Side-chain swaps in an antibody Fv designed against a bacterial protein-glutamate methylesterase

Target methylesterase: MPPVFTRSFAERLNAMSRLDVKEAETGDRILRGTVLIAPGNKHMEIRRNGAMYYVDIVDGPMVNFVRPSVDVMFRSVAKYAGKNAVGIILTGMGEDGARGLLEMKKAGAYTIAQDEASSVVFGMPKRAVELGGVDRVASLKEIISLLSTL

Starting Fv: VH: EVQLVESGAEVKKPGASVKVSCKASGYTFTSYEIHWVRQAPGQRLEWMGWILPRFGWTKYSQKFQDRVTITRDTSASTAYMELSSLRSEDTAIYYCARVQKYYSERRPGYLVYTLYYWGQGTLVTVSS VL: QSALTQPASVSGSPGQSITISCTGTSSDVGLIDYISWFQQHPGKAPKLMLYDVSDRASGVSSRFSGSKSGNTASLTISGLQAEDEADYYCSSFGSSSELVFGGGTKLTVL

Here is the predicted structure of the unmutated complex.
């Protein structure tokens, strides 16, 4: 997503939910009740310091023809969070995130892909299922409901 | 080998509650949904709900949602179904079943769910 | 009352083929895309026969086959045998992850 769109998206989610939603900056900690959105044209990686998780916003080449890349983020989650994470891949064109979601599943995370019926473009979630990286397929409404119980 | 072993038959009076257990073995208990399905004598199968033990996520049938509670004990690899305010029409065999997931060969990119593994069934009799 | 409709009964003679239908309602057209079929003998738990419309569960005879057309899935049993006499249920997951069963079909082998 372009940088302006990602900030606008974060602001809209924050207004609609009880969660503290913001566009991510390097060093932001991942805390209960917060949502960090990767800024456009940058990558976001998850890091760990002891028992606490934070994000690192990095420059780099496009991955899977996109930046931010879901694969970059998911691979870092697999490495640093493992079974403590839930990975969710949503509607999108191409295959970005599919390999990273498989890595998360191999590391013990629970993995979810958006179903076809609720997808605008059933590309990324379809590819994730093809690679064997998905524990559950769910509609967008069901995914939102499941997240509210974490 | 995947096994689901249910608790023994129960006899209850109207207005009471029953709690049926389903002990799972042979797989990672937290990774797969457990469903509860009942069958009254001579009647069709009725889905009651499911639980995903990893997070305690549940979904209940609208018919039963006011009276059924599905829980689990991850340390004992056991799911539970509790049905309250029992009536005579709740006399049935209560099955637990575990979902099996398949990556569809017919439709690459689709995940298919079905109930491959079943418990032996628990007869609950509700009589006055 | 069920979103999946089956005939109450079907019958056939040994050696014949029979077909059991399972029709979805117009309000949930996706149910038929992922149909499973269960066989249930009296006093026994249901046994998975087919999943994903046409795939056989492990150990299930090739006499059992499945198909779909439009909003109807079909279970076909060829070379009918006495042991095939049972109740048969179709089933699918709804869009909100609820499990749906058809009303069941009693197969009688004459």
């Amino acid at each position: 997503m372009p940088p302006v769109f990602t900030r606008s998206f974060a602001e809209r989610l924050n207004a609609m939910s009880r969660l503290d939603v913001k566009e991510a900056e390097t060093g932001d900690r991942i805390l209960r009740g917060t949502v960090l959105i990767a800024p456009g044209n940058k990558h976001m990686e998850i890091r760990r310091n002891g028992a606490m998780y934070y994000v690192d916003i990095v420059d780099g080449p496009m991955v899977n023809f996109v930046r931010p890349s879901v694969d970059v983020m998911f691979r870092s989650v697999a490495k640093y969070a493992g079974k403590n994470a839930v990975g969710i891949i949503l509607t999108g064109m191409g295959e970005d995130g599919a390999r990273g979601l498989l890595e998360m599943k191999k590391a013990g995370a629970y993995t979810i892909a958006q179903d076809e019926a609720s997808s605008v473009v059933f590309g990324m979630p379809k590819r994730a299922v093809e690679l064997g990286g998905v524990d559950r397929v769910a509609s967008l409404k069901e995914i939102i409901s499941l997240l509210s119980t974490l | 080998e995947v096994q689901l072993v249910e608790s023994g038959a129960e006899v209850k009076k109207p207005g009471a509650s029953v709690k049926v257990s389903c002990k799972a073995s042979g797989y990672t208990f937290t990774s797969y949904e457990i469903h509860w399905v009942r069958q009254a004598p001579g009647q069709r199968l009725e889905w009651m709900g499911w639980i995903l033990p990893r997070f305690g996520w549940t979904k209940y049938s609208q018919k039963f949602q006011d009276r059924v509670t599905i829980t689990r004990d991850t340390s004992a690899s056991t799911a539970y179904m509790e049905l309250s305010s029992l009536r005579s029409e709740d006399t049935a065999i209560y099955y637990c079943a575990r979902v099996q997931k398949y990556y569809s060969e017919r439709r690459p990119g689709y995940l298919v769910y079905t109930l491959y593994y079943w418990g032996q069934g628990t007869l609950v009799t509700v009589s006055s | 009352q069920s979103a999946l409709t089956q005939p109450a009964s079907v019958s056939g003679s040994p050696g014949q083929s029979i077909t059991i239908s399972c029709t979805g309602t117009s309000s949930d057209v996706g149910l038929i895309d992922y149909i499973s079929w269960f066989q249930q003998h009296p006093g026994k738990a249901p046994k998975l026969m087919l999943y994903d419309v046409s795939d056989r569960a492990s150990g299930v005879s090739s006499r059992f086959s499945g198909s779909k057309s439009g909003n109807t899935a079909s279970l076909t049993i060829s070379g009918l045998q006495a042991e095939d006499e049972a109740d048969y249920y179709c089933s699918s997951f709804g869009s909100s992850s609820e499990l749906v069963f058809g009303g069941g079909t009693k197969l009688t082998v004459l």

Residues were numbered sequentially along each chain; binder residues are marked VH or VL, and all others belong to the target. All structures and binding changes came from computational prediction, and none was measured experimentally.

The site comprised a hydrophobic patch (Val86, Tyr110, Ile112, Leu146, Leu150) covered by CDR-H2, a stretch from Asp135 to Val137 met by CDR-H3, and a flank formed by Glu116 and Phe122. Arg136 made a salt bridge with VH Glu33 and lay against VH Trp50. The starting Fv was the first parent.

(1) VH Arg54Phe/Leu111Tyr gave a large predicted loss. In the parent, VH Arg54 hydrogen-bonded to the backbone of Lys83 and Gly108, and VH Leu111 rested against Arg136 and Val137. Phenylalanine cannot make those bonds, and tyrosine may have been too bulky, but the variant could not be placed reliably on the target.

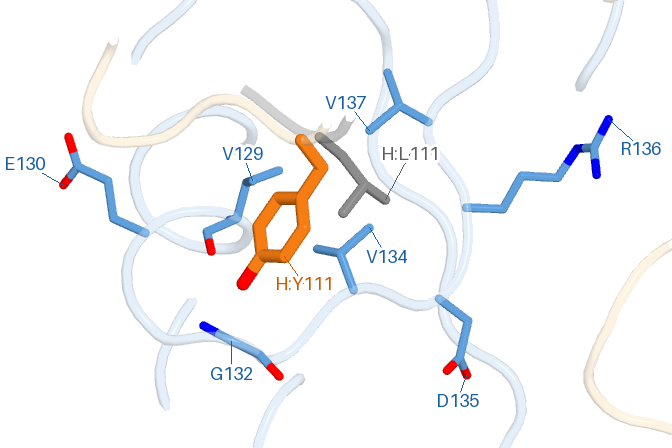
VH Leu111Tyr overlaid on the parent's pose near Arg136 and Val137, with the old side chain gray, the new one orange and target residues blue. The close-ups each come from a single predicted structure, whose polar contacts are dashed; some don't hold up in repeat predictions, and the text doesn't count them.

(2) VH Arg54Ile/Phe55Met was strongly disfavored by the calculation. The swaps removed the hydrogen-bonding group of VH Arg54 and the ring of VH Phe55, which had covered Val86, Tyr110 and Leu150. No dependable binding mode emerged, and either change could have been responsible.

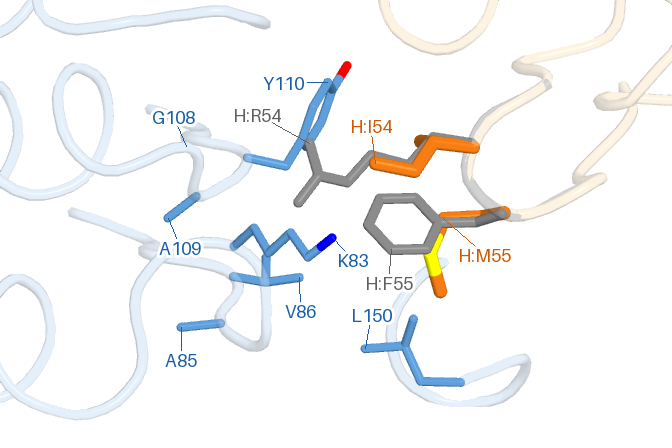
VH Arg54Ile/Phe55Met overlaid on the parent's pose, with target Lys83, Val86, Gly108, Tyr110 and Leu150.

(3) VH Leu52Gly/Tyr113Phe was predicted to be highly damaging. VH Leu52 had contacted target Tyr110, and VH Tyr113 had hydrogen-bonded to the Val137 backbone. Glycine offers no side chain for packing and may have loosened CDR-H2, although the modelled complex was too uncertain to show this.

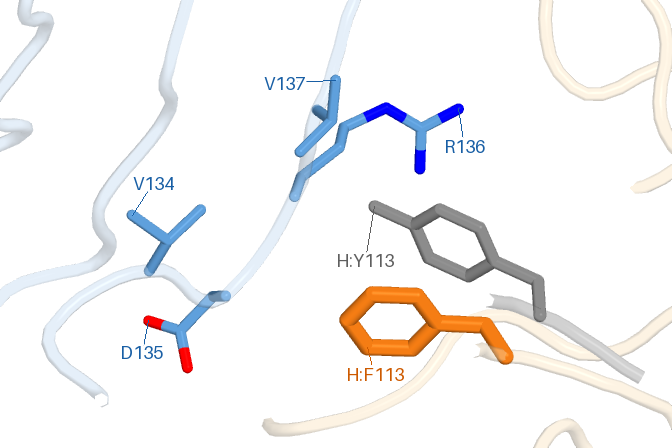
VH Tyr113Phe overlaid on the parent's pose beside Val134 to Val137.

(4) VH Tyr103Ile/Tyr110Lys produced a predicted gain and became the parent. VH Tyr103 had hydrogen-bonded to Lys105 and the backbone of Gly132 and Val134, whereas isoleucine only grazed Val129, Glu130 and Gly132. VH Lys110 traded a hydrogen bond to Glu116, and packing against Glu116 and Phe122, for a salt bridge to Glu116, while VH Arg107 lost its own bridge to that residue. With so much contact given up, the gain had no obvious structural explanation.

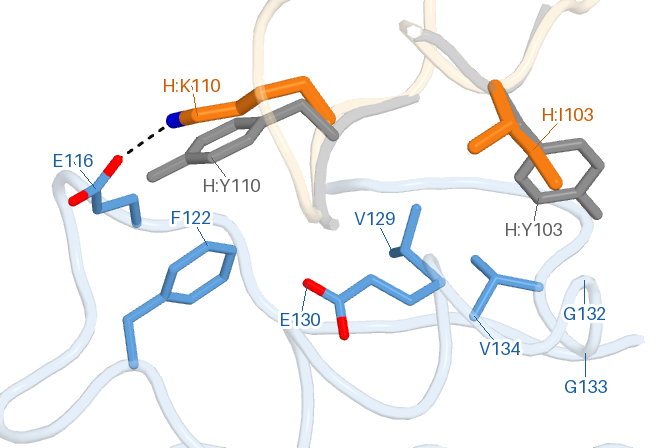
VH Tyr103Ile/Tyr110Lys with Glu116, Phe122, Val129 and Gly132.

(5) VH Leu52Asp/Phe55Met was predicted to weaken binding greatly. Both new side chains still met target Tyr110, and VH Lys110 gained packing against Glu116, but VH Met55 no longer reached Leu150. The likely costs were poorer coverage of the hydrophobic patch and a carboxylate placed against it.

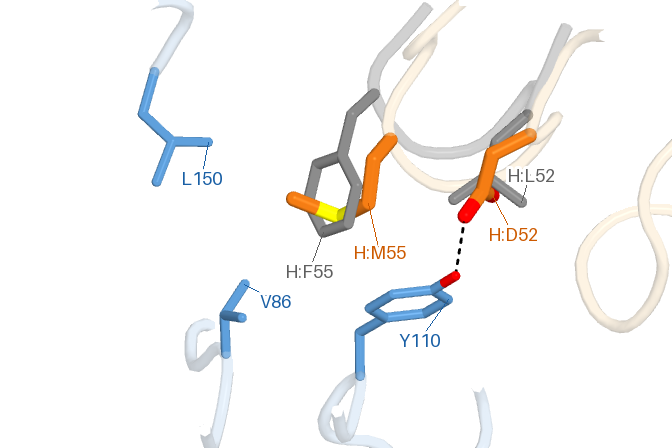
VH Leu52Asp/Phe55Met with target Val86, Tyr110 and Leu150.

(6) VL Ile32Leu/Leu99Ile was predicted to be about neutral and was not carried forward. Neither position engaged the target consistently before or after these conservative swaps. A few contacts shifted elsewhere, including loss of the hydrogen bond from VL Ser97 to Glu142, with little net effect.

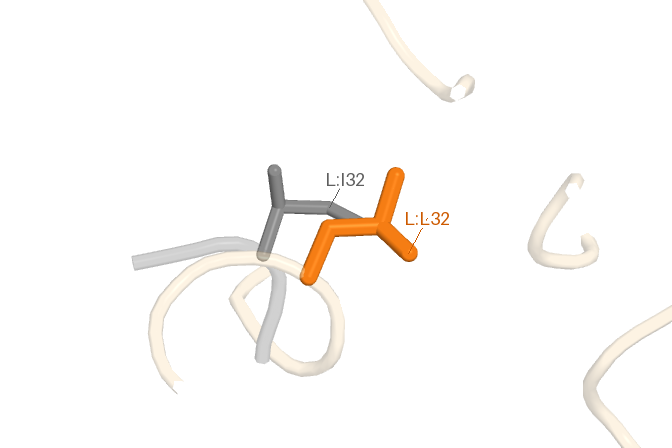
VL Ile32Leu, with no target residue near enough to be drawn.

(7) VH Lys110Tyr/VL Gly30Glu was favored by the calculation and replaced the parent. The restored tyrosine gave up the salt bridge, again hydrogen-bonding to Glu116 and lying against Glu116 and Phe122. A ring with a polar tip plausibly suited this mixed surface better than a charge. VL Glu30 made no persistent contact, but an indirect contribution could not be excluded.

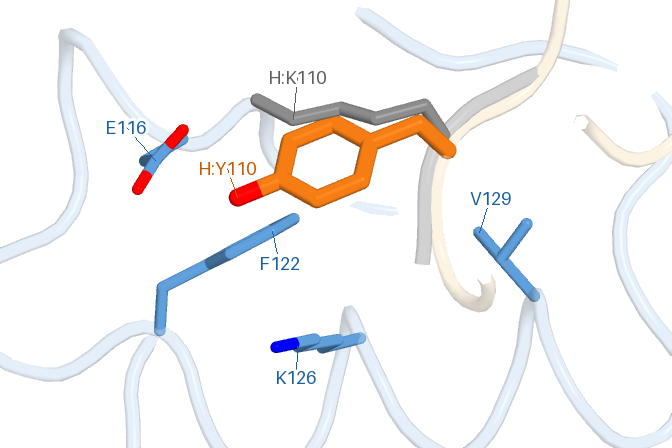
VH Lys110Tyr with Glu116 and Phe122.

(8) VH Phe55Leu/Leu111Ile was predicted to be severely deleterious. Both swaps preserved hydrophobicity, yet the Fv had no well-defined position on the target. Shape may therefore have mattered, whether that of the ring over Val86, Tyr110 and Leu150 or that of leucine against Arg136 and Val137.

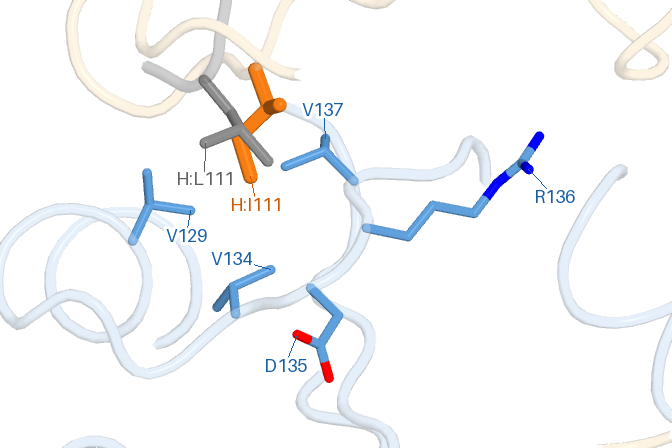
VH Leu111Ile with Val129, Arg136 and Val137.

(9) For VH Phe55Trp/VL Ser95His, the predicted loss was large. Tryptophan retained contact with Val86 but not with target Tyr110 or Leu150, and VH Arg54 also lost its packing against that tyrosine. VL His95 merely brushed Asp115, as serine had. The contacts thus suggested that the larger ring fitted the patch poorly.

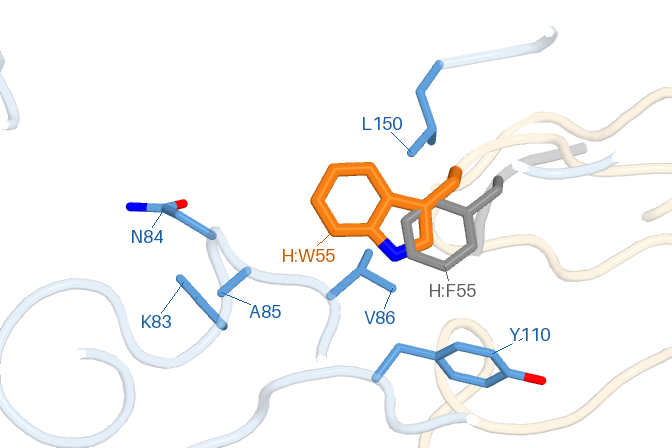
VH Phe55Trp with target Val86, Tyr110 and Leu150.

(10) VH Pro108Ala/Gly109Thr was heavily disfavored by the calculation. The original residues had only skimmed the surface around Lys126 and Glu130, so direct contacts explained little. Proline and glycine have unusual backbone preferences, and replacing them may have reshaped CDR-H3; no reliable complex was obtained.

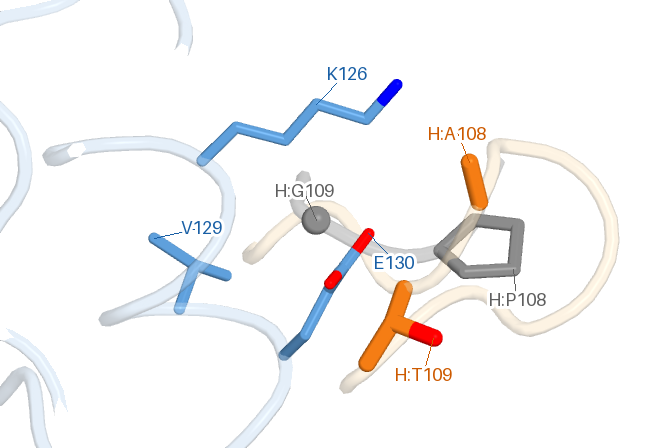
VH Pro108Ala/Gly109Thr with Lys126, Val129 and Glu130.

(11) VH Arg54Lys/Tyr110Phe was predicted to weaken binding sharply. VH Lys54 kept the backbone hydrogen bonds to Lys83 and Gly108 but lost the packing against target Tyr110. VH Phe110 kept its packing but could not hydrogen-bond to Glu116. Arginine's flat guanidinium group, the tyrosine hydroxyl, or both appeared to matter.

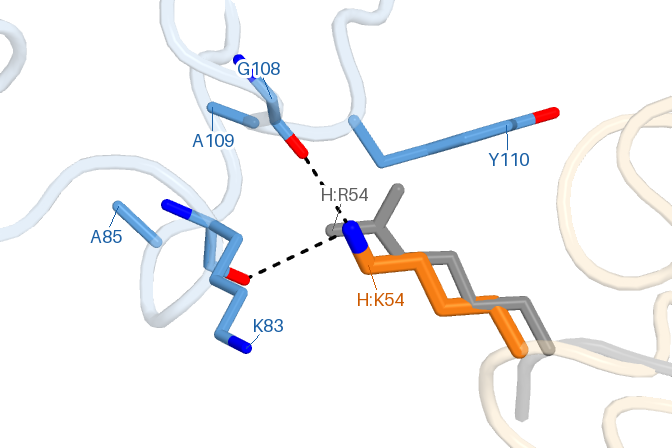
VH Arg54Lys with target Lys83, Gly108 and Tyr110.

(12) VH Tyr113Ser/VL Ser96Arg was predicted to be advantageous and became the parent. VH Ser113 made no sustained contact, so the former hydrogen bond to the Val137 backbone was dispensable in this setting. VL Arg96 lightly touched Glu142, where serine had made no stable contact. Charge attraction may have helped, although no salt bridge formed and the swaps were not tested separately.

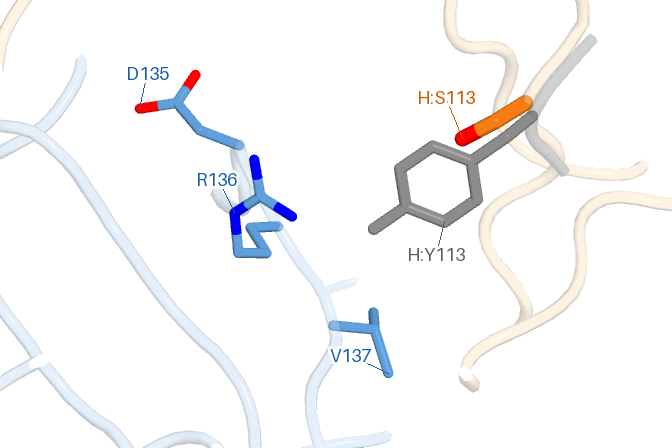
VH Tyr113Ser with Asp135, Arg136 and Val137.

(13) VH Trp50Gln/Leu52Gln led to a predicted loss. VH Gln52 still lay against target Tyr110, but VH Gln50 scarcely reached Arg136. Packing between VH Leu111 and Arg136 also disappeared, as did the bond from VL Ser97 to Glu142. An indole face suits an arginine side chain, and glutamine was probably a poor substitute.

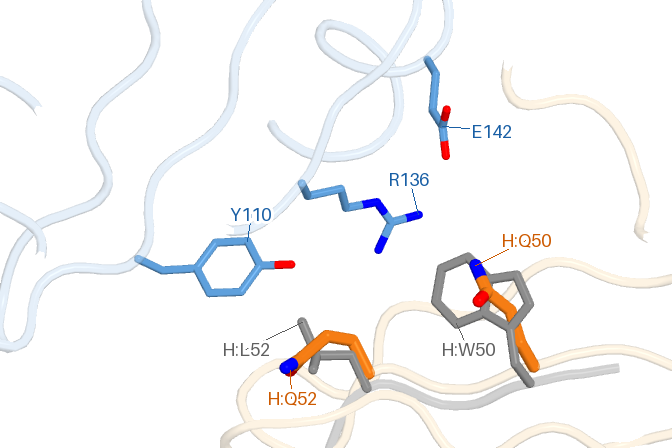
VH Trp50Gln/Leu52Gln with target Tyr110, Arg136 and Glu142.

(14) VH Gly109Met/Tyr110Phe was predicted to be very damaging. VH Gly109 had lain close to Phe122, Lys126, Val129 and Glu130, perhaps leaving no room for methionine, and phenylalanine lacked the hydroxyl that had bonded to Glu116. The variant's placement was too uncertain to confirm either explanation.

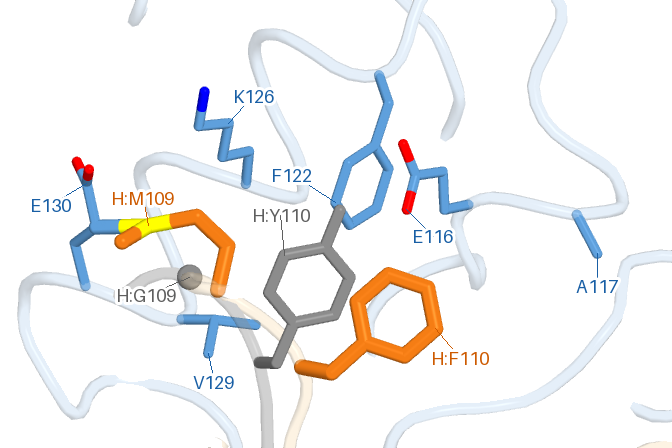
VH Gly109Met/Tyr110Phe with Glu116, Phe122, Lys126 and Val129.

(15) VH Leu111Phe/VL Ser97Arg was predicted to be strongly deleterious. In the parent, VH Leu111 contacted Arg136 and Val137, and VL Ser97 hydrogen-bonded to Glu142. Either larger side chain may have crowded this region, but no trustworthy model of the complex resulted.

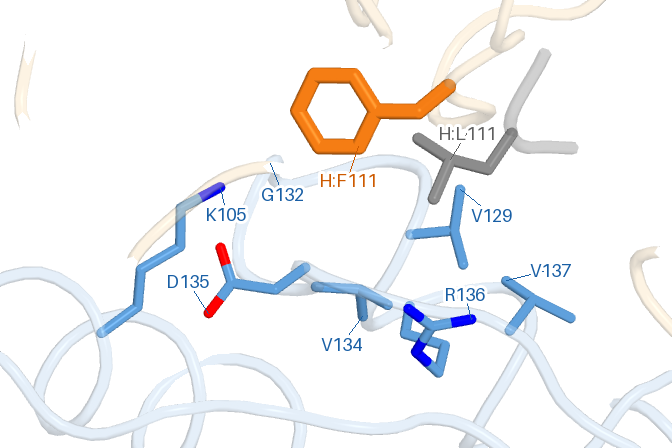
VH Leu111Phe overlaid on the parent's pose, with Val129, Arg136 and Val137.

Variant 12 was the best design overall, with a large predicted gain over the start and a confidently modelled interface. It carried VH Tyr103Ile/Tyr113Ser and VL Gly30Glu/Ser96Arg.

Final Fv: VH: EVQLVESGAEVKKPGASVKVSCKASGYTFTSYEIHWVRQAPGQRLEWMGWILPRFGWTKYSQKFQDRVTITRDTSASTAYMELSSLRSEDTAIYYCARVQKYISERRPGYLVSTLYYWGQGTLVTVSS VL: QSALTQPASVSGSPGQSITISCTGTSSDVELIDYISWFQQHPGKAPKLMLYDVSDRASGVSSRFSGSKSGNTASLTISGLQAEDEADYYCSSFGSRSELVFGGGTKLTVL

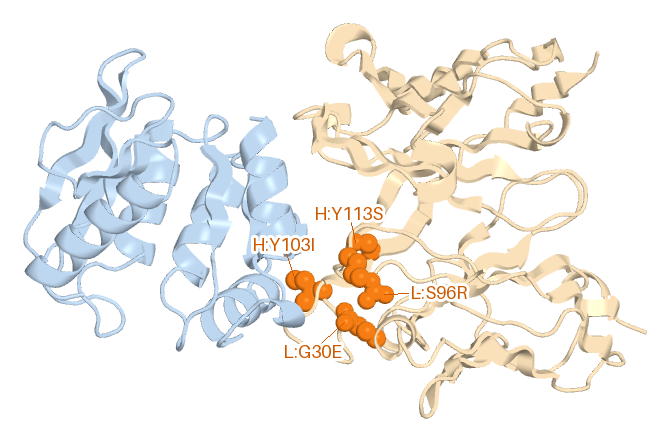
The final complex, with the target pale blue, the Fv pale orange and side chains that differ from the start as orange spheres.

The predictions favored a binder that covered the hydrophobic patch with VH Leu52, VH Phe55 and VH Trp57, while VH Arg54 supplied both backbone hydrogen bonds and packing at its edge. Around Arg136, the favored designs had an acid (VH Glu33), an aromatic face (VH Trp50) and a leucine (VH Leu111), with VH Lys101 bonded to the Asp135 backbone. Of these, VH positions 33, 57 and 101 were never varied. Tyrosine appeared best at VH 110, facing Glu116 and Phe122, while smaller residues at VH 103 and VH 113 and arginine at VL 96 accompanied predicted gains.

The calculation disfavored variants that replaced VH Leu52, VH Arg54, VH Phe55 or VH Leu111, even conservatively in the last three cases, as well as those that removed the VH Trp50 ring or altered the proline and glycine of CDR-H3. Because every variant carried two swaps, these preferences for individual positions remained inferences.